# Editing a minibinder against a Nitrososphaerota winged helix-turn-helix transcriptional regulator

Target: MESPWKAMSDDSRRQILILLKEKDMTPTEISKHFQFTMPAISTHLRILKNSDLVVQNKIGKNRIYSLNREKALEMMNFFAGIWDYNLKSLKEFLENQKGGKK

Starting binder: DDDEIDALFEFFELFLYLNKLIKAIKKYLANSDGGDKKRKKKAKKKLKILLKRFKKFRKKHGMPDAFDGFLDDLEEIEDILSKQ

Predicted starting complex, target first:
Amino acid sequence: MESPWKAMSDDSRRQILILLKEKDMTPTEISKHFQFTMPAISTHLRILKNSDLVVQNKIGKNRIYSLNREKALEMMNFFAGIWDYNLKSLKEFLENQKGGKK
Amino acid sequence: DDDEIDALFEFFELFLYLNKLIKAIKKYLANSDGGDKKRKKKAKKKLKILLKRFKKFRKKHGMPDAFDGFLDDLEEIEDILSKQ
């Protein structure tokens, strides 16, 4: 399972998620917004699917991708928690570097 | 809901920037005294940028409960760095 922060760290993958926020799309429809090869688009979609940020639905011969809105919103709380932890850890680190002066 | 998804993407960019700030502060504290003033100044500059961007984020998207205290924590870190 790809980590959510790794999946979202690429600018192109974030743009794909923004497109899917507006409309469910096939890989061909997504590719029209980028200058990537189709294998590159497929790789991005696989990473997003493996992180649960998109859902692939097979309708006939077509593979339609949609944003997993529940997972995306869940990731907001996840990243907020990591942010909070990192800030508290940083504050402790800085205070310890002062040597505990009075 | 679309505003919440937009907020996620903007928050993630702030999250990436926080990681860069943490790295810059750690480099400042890990090095010998000779170069520390330049790295301290760079770290403080990144913190000011992050503070401005988070205040703009809050004005645009509000302050969801998950973000409670973030601004105060960033301002406290700024105070700590200014005293060093």

All structures and outcomes here come from computational prediction, not measurement.

## Gln84→His

The first trial, Gln84→His at the binder's C-terminus, leaves the ranking about level. Glutamine has no steady partner, while histidine rests against target Lys98. This peripheral contact seems to add little, and the starting design stays.

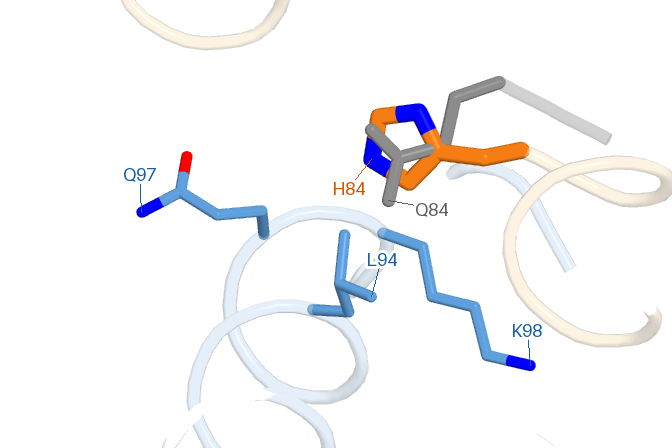
Gln84→His with target Leu94, Gln97 and Lys98, showing the old side chain in gray, the new one in orange and target residues in blue. Dashes in these pictures mark polar contacts in a single prediction; the text goes by what most predictions agree on, which may be fewer bonds.

## Ala66→Met

Ala66→Met, in a binder loop, increases predicted affinity. Alanine only grazes target Asn77 and Ala80, whereas methionine packs against both and reaches Met76. The longer, flexible side chain probably covers surface that alanine leaves open. This becomes the best design so far.

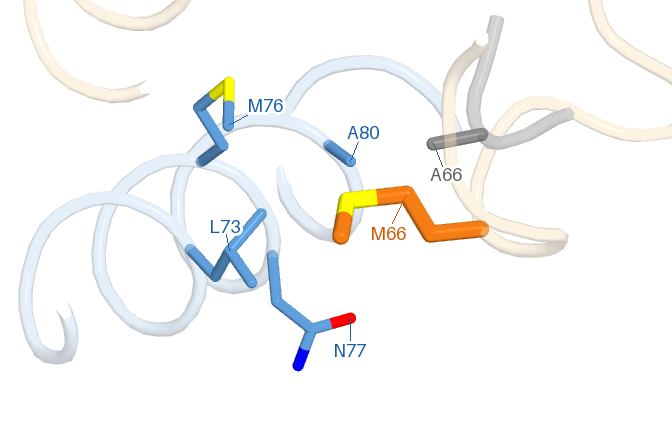
Ala66→Met with target Leu73, Met76, Asn77 and Ala80.

## Ala30→Thr

With Ala30→Thr in binder helix 1, predicted affinity holds roughly steady. Both side chains merely brush target Phe93 and Gln97, so threonine appears too short to make a difference. The edit is not kept.

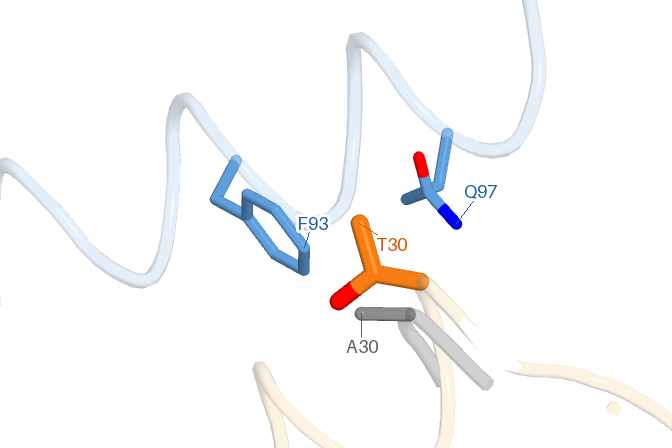
Ala30→Thr with target Phe93 and Gln97.

## Asp2→Thr, Phe12→Ser and Glu76→Asp

Together, Asp2→Thr, Phe12→Ser and Glu76→Asp rank far worse and are discarded. No reliable binding arrangement emerges, so only the old contacts are known. Binder Asp2 and Glu76 form salt bridges with target Arg69 and Lys91, and binder Phe12 lies against target Trp5, Met8, Arg14 and Phe79. Replacing that ring with a small polar group is a plausible cause, though not an isolated one.

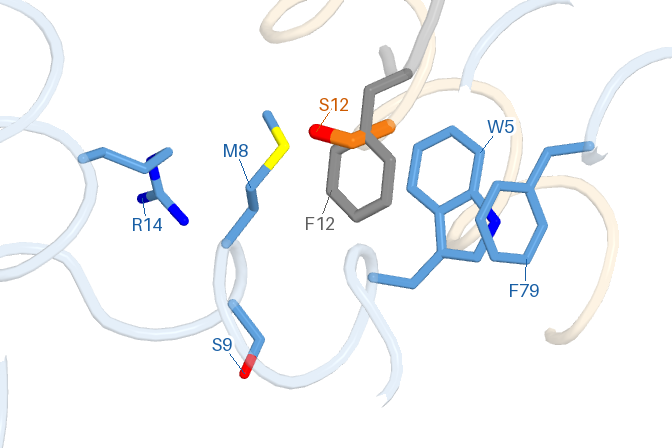
Phe12→Ser with target Trp5, Met8, Ser9, Arg14 and Phe79.

## Leu14→Ile and Ile80→Leu

Predicted affinity decreases with Leu14→Ile in helix 1 and Ile80→Leu in helix 3. Position 14 still meets target Trp83, and position 80 keeps target Leu94 while adding Lys91 and Glu95. These contacts do not explain the decline, and neither edit is kept.

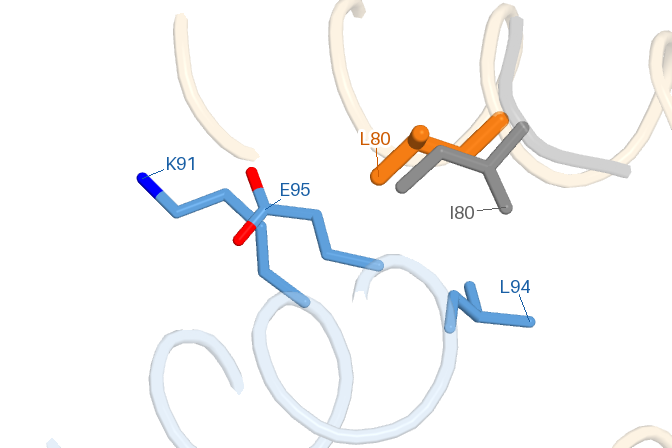
Ile80→Leu with target Lys91, Leu94 and Glu95, the old binder overlaid on the new pose.

## Ala7→Phe and Phe70→Met

The pair Ala7→Phe and Phe70→Met ranks worse and is dropped. In helix 1, the new ring reaches only target Met76, as alanine already does. In helix 3, methionine retains target Ala80 and Trp83 but loses Asp84. Either added bulk or lost coverage could be responsible.

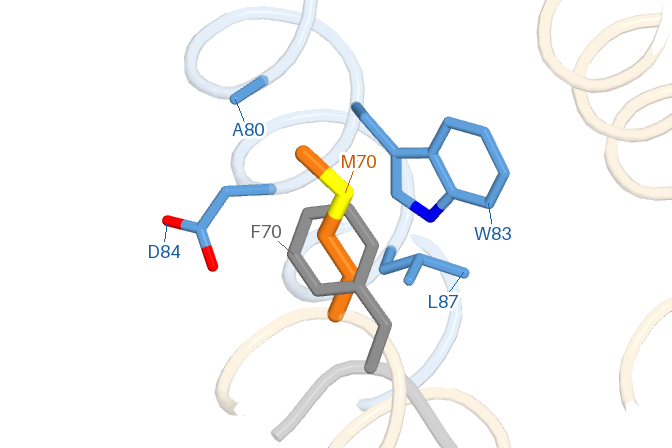
Phe70→Met with target Ala80, Trp83, Asp84 and Leu87.

## Glu4→Ile and Phe70→Asp

Combining Glu4→Ile with Phe70→Asp raises predicted affinity, and both carry forward. Where glutamate only skims the target, isoleucine in helix 1 packs against Arg69, Ala72 and Leu73, suiting a largely nonpolar patch. Binder Asp70 gives up target Ala80 but touches Leu87 and hydrogen-bonds to Trp83, whose ring NH is a natural partner for a carboxylate. It also sits near the like-charged target Asp84, so either edit could account for the gain.

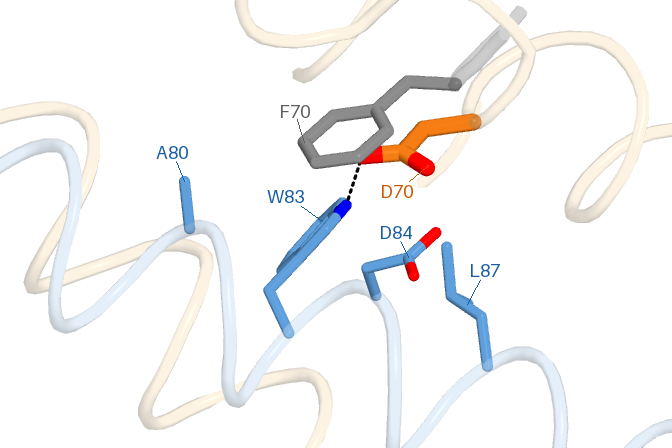
Phe70→Asp with target Ala80, Trp83, Asp84 and Leu87.

## Phe11→Leu, Phe67→Leu and Asp70→Glu

Phe11→Leu, Phe67→Leu and Asp70→Glu bring a steep fall in predicted affinity and are set aside. Binder position 11 loses target Ala80 and Trp83, and loop position 67 loses Met76 and Trp83. Glutamate remains near target Asp84 but lacks the hydrogen bond to Trp83. All three edits thus take something from the same tryptophan, suggesting that enclosing it matters.

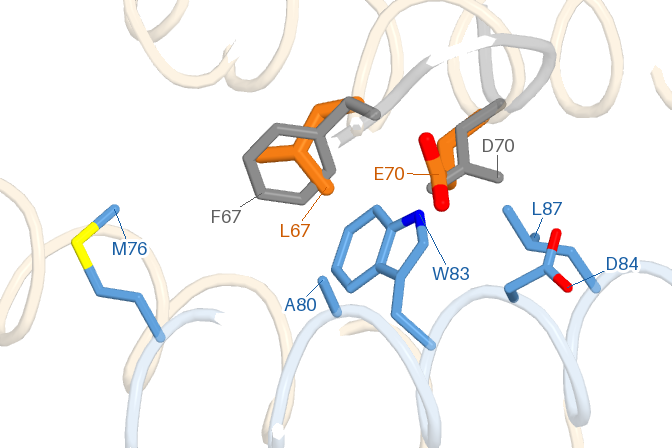
Asp70→Glu and Phe67→Leu with target Met76, Ala80, Trp83, Asp84 and Leu87.

## Phe9→Val, Ala30→Leu and Asp36→Ser

The design with Phe9→Val, Ala30→Leu and Asp36→Ser ranks better and becomes the best design so far. Valine in helix 1 keeps target Arg14 and Ile18 but releases Met8 and Leu17. Binder Ile5 gains target Leu17 and Ile18, perhaps because removing the ring makes room. Binder Leu30 packs on target Phe93, which threonine only brushed, while loop position 36 has no lasting contact before or after. No single edit can be credited.

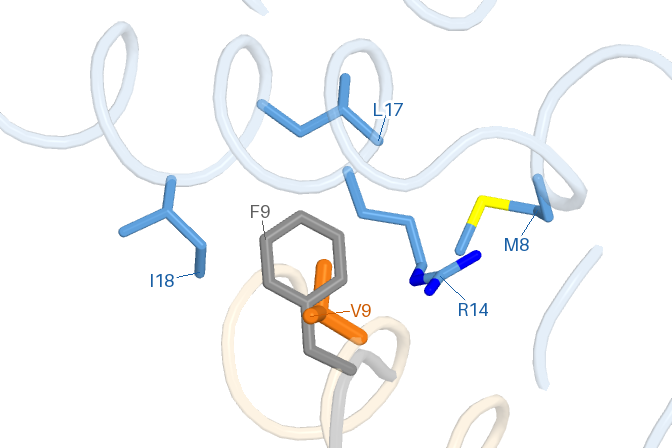
Phe9→Val with target Met8, Arg14, Leu17 and Ile18.

## Leu8→Met, Phe11→Trp and Leu74→Phe

Leu8→Met, Phe11→Trp and Leu74→Phe rank much worse as a group and are not kept. Binder position 8 trades target Met75 for Leu53, position 11 keeps its partners, and position 74 adds target Trp83 to Leu87. Meanwhile, binder Phe15 loses target Phe79. The bulkier side chains may crowd an already filled interface.

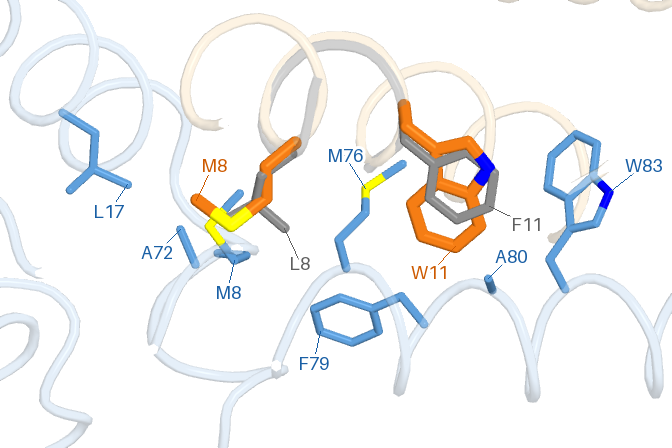
Binder Leu8→Met and Phe11→Trp with target Met8, Leu17, Ala72, Met76, Phe79, Ala80 and Trp83.

## Leu18→Tyr, Leu30→Trp and Phe54→Tyr

Predicted affinity drops with Leu18→Tyr, Leu30→Trp and Phe54→Tyr, so all three are left behind. Binder Tyr18 hydrogen-bonds to the backbone of target Asn86 but loses Leu87. In helix 2, Tyr54 adds a hydrogen bond to target Trp83, while binder Trp30 meets only Phe93, as leucine does. The new bonds may not repay the cost of burying hydroxyl groups and disturbing nonpolar packing.

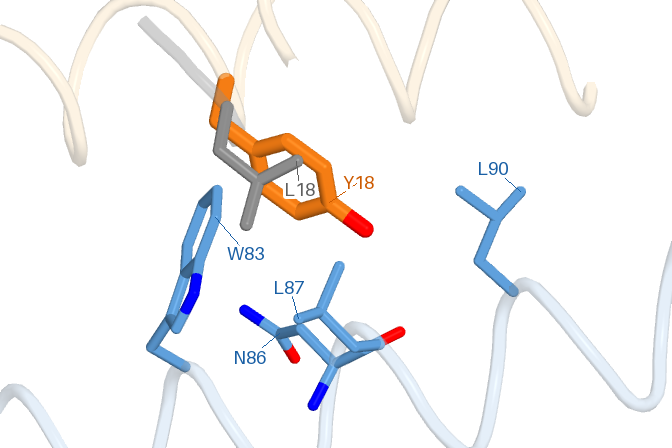
Leu18→Tyr with target Trp83, Asn86, Leu87 and Leu90.

## Ile4→Phe, Val9→Trp and Asp73→Glu

A large decrease in predicted affinity follows Ile4→Phe, Val9→Trp and Asp73→Glu, and none is retained. Binder Phe4 keeps only target Ala72, losing Arg69, Leu73 and Met76. Binder Trp9 exchanges target Ile18 for Met8, and Glu73 in helix 3 loses the salt bridges to target Lys88 and Lys91. Poorly fitting rings and broken charge pairs could both contribute.

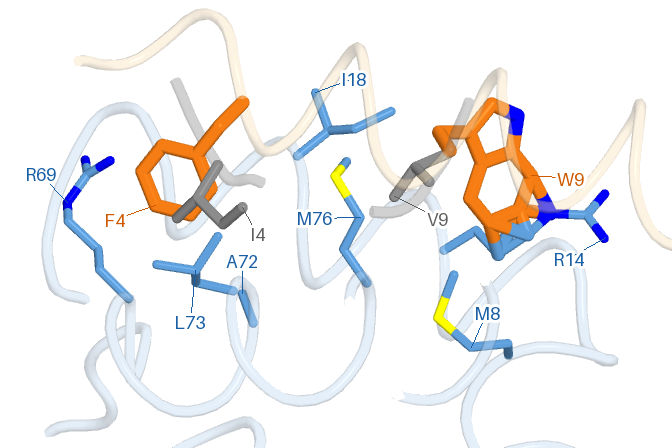
Ile4→Phe and Val9→Trp with target Met8, Arg14, Ile18, Arg69, Ala72, Leu73 and Met76.

## Leu8→Phe, Leu18→Ile and Ile22→His

Three helix 1 edits, Leu8→Phe, Leu18→Ile and Ile22→His, rank far worse and are rejected. Binder Phe8 keeps leucine's partners, but position 18 loses target Leu87. Binder His22 replaces packing on target Asn86 and Leu90 with a hydrogen bond to Asn86. The binder also shifts on the target, which makes blame hard to assign.

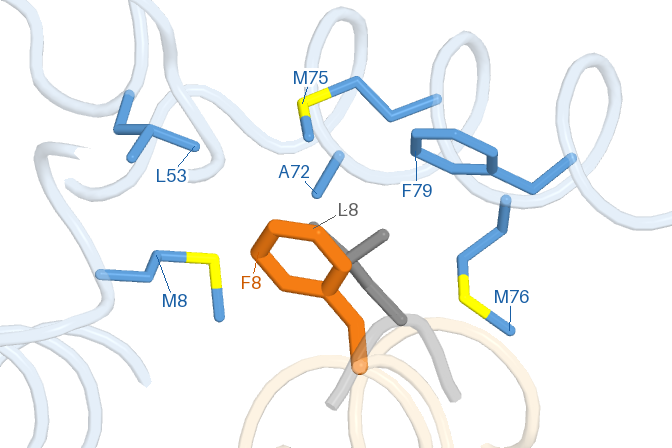
Leu8→Phe with target Met8, Leu53, Ala72, Met75, Met76 and Phe79.

## Phe11→Tyr and Asp79→Lys

Phe11→Tyr with Asp79→Lys lowers predicted affinity, leaving the best design so far unchanged. Tyrosine keeps phenylalanine's partners, and binder position 79 stays clear of the target. However, target Trp83 loses its contact with binder Phe67 and its hydrogen bond to binder Asp70. The added hydroxyl may unsettle this cluster.

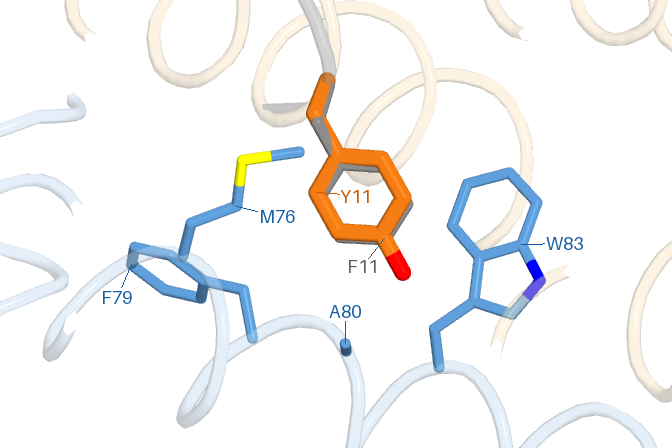
Phe11→Tyr with target Met76, Phe79, Ala80 and Trp83.

## Lys26→Val, Asp70→Ile and Ile77→Leu

This trial, Lys26→Val, Asp70→Ile and Ile77→Leu, ranks worse and goes no further. Valine in helix 1 no longer reaches target Phe93. Binder Ile70 touches only target Trp83 and cannot hydrogen-bond to it. Binder Leu77 keeps target Leu90 but loses Leu87, Lys91 and Leu94. Removing the like-charge pairing with target Asp84 apparently does not offset these losses.

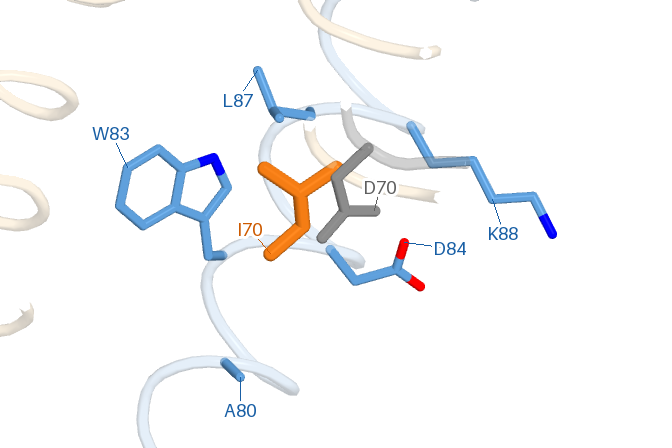
Asp70→Ile with target Ala80, Trp83, Asp84, Leu87 and Lys88.

## Gln84→His on the updated design

Applied to the best design so far, Gln84→His again makes little difference to the ranking. Glutamine grazes target Lys98, and histidine grazes both Gln97 and Lys98. Neither settles against the target, and glutamine stays.

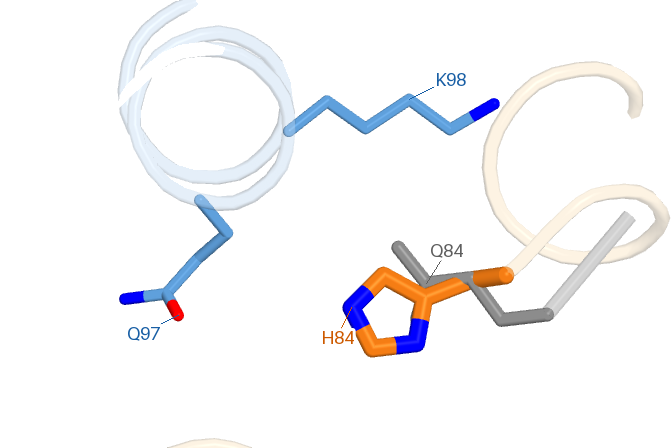
Gln84→His with target Gln97 and Lys98.

## The overall best design

The best design carries Glu4→Ile, Phe9→Val, Ala30→Leu, Asp36→Ser, Ala66→Met and Phe70→Asp. It ranks far better than the start, with a confidently predicted interface.

Final binder: DDDIIDALVEFFELFLYLNKLIKAIKKYLLNSDGGSKKRKKKAKKKLKILLKRFKKFRKKHGMPDMFDGDLDDLEEIEDILSKQ

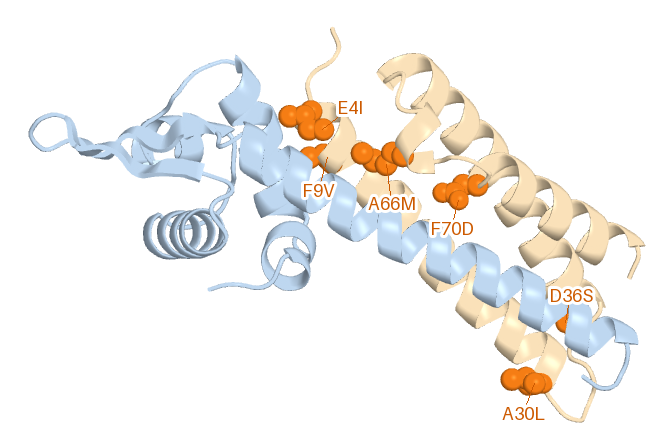
The final complex, with the target in pale blue, the binder in pale orange and side chains that differ from the start as orange spheres.

## What this target wants

The predictions favor close nonpolar packing along the target's helical face from Ala72 to Leu94, centered on Trp83. Binder Phe11, Phe12, Phe15 and Phe67 supply rings around target Met76, Phe79 and Trp83, and Met66 adds reach over Met76 and Ala80. On the flanks, the favored design uses aliphatic side chains: Ile4, Ile5, Leu8 and Val9 at one end, and Leu18, Ile22, Leu30 and Ile77 toward the other.

Short acidic side chains complete the predicted interface, with binder Asp70 hydrogen-bonding to target Trp83 and Asp73 pairing with target Lys88 and Lys91. Binder Asp6, Glu13 and Glu76 make further salt bridges.

The predictions discourage large rings at binder positions 4, 8 and 9, replacing Phe11, shrinking Phe12 or Phe67, lengthening Asp70 or Asp73, and trading nonpolar packing for hydrogen bonds at 18 and 22. These preferences come from grouped edits and remain tentative. Only Ala66→Met shows a predicted gain on its own.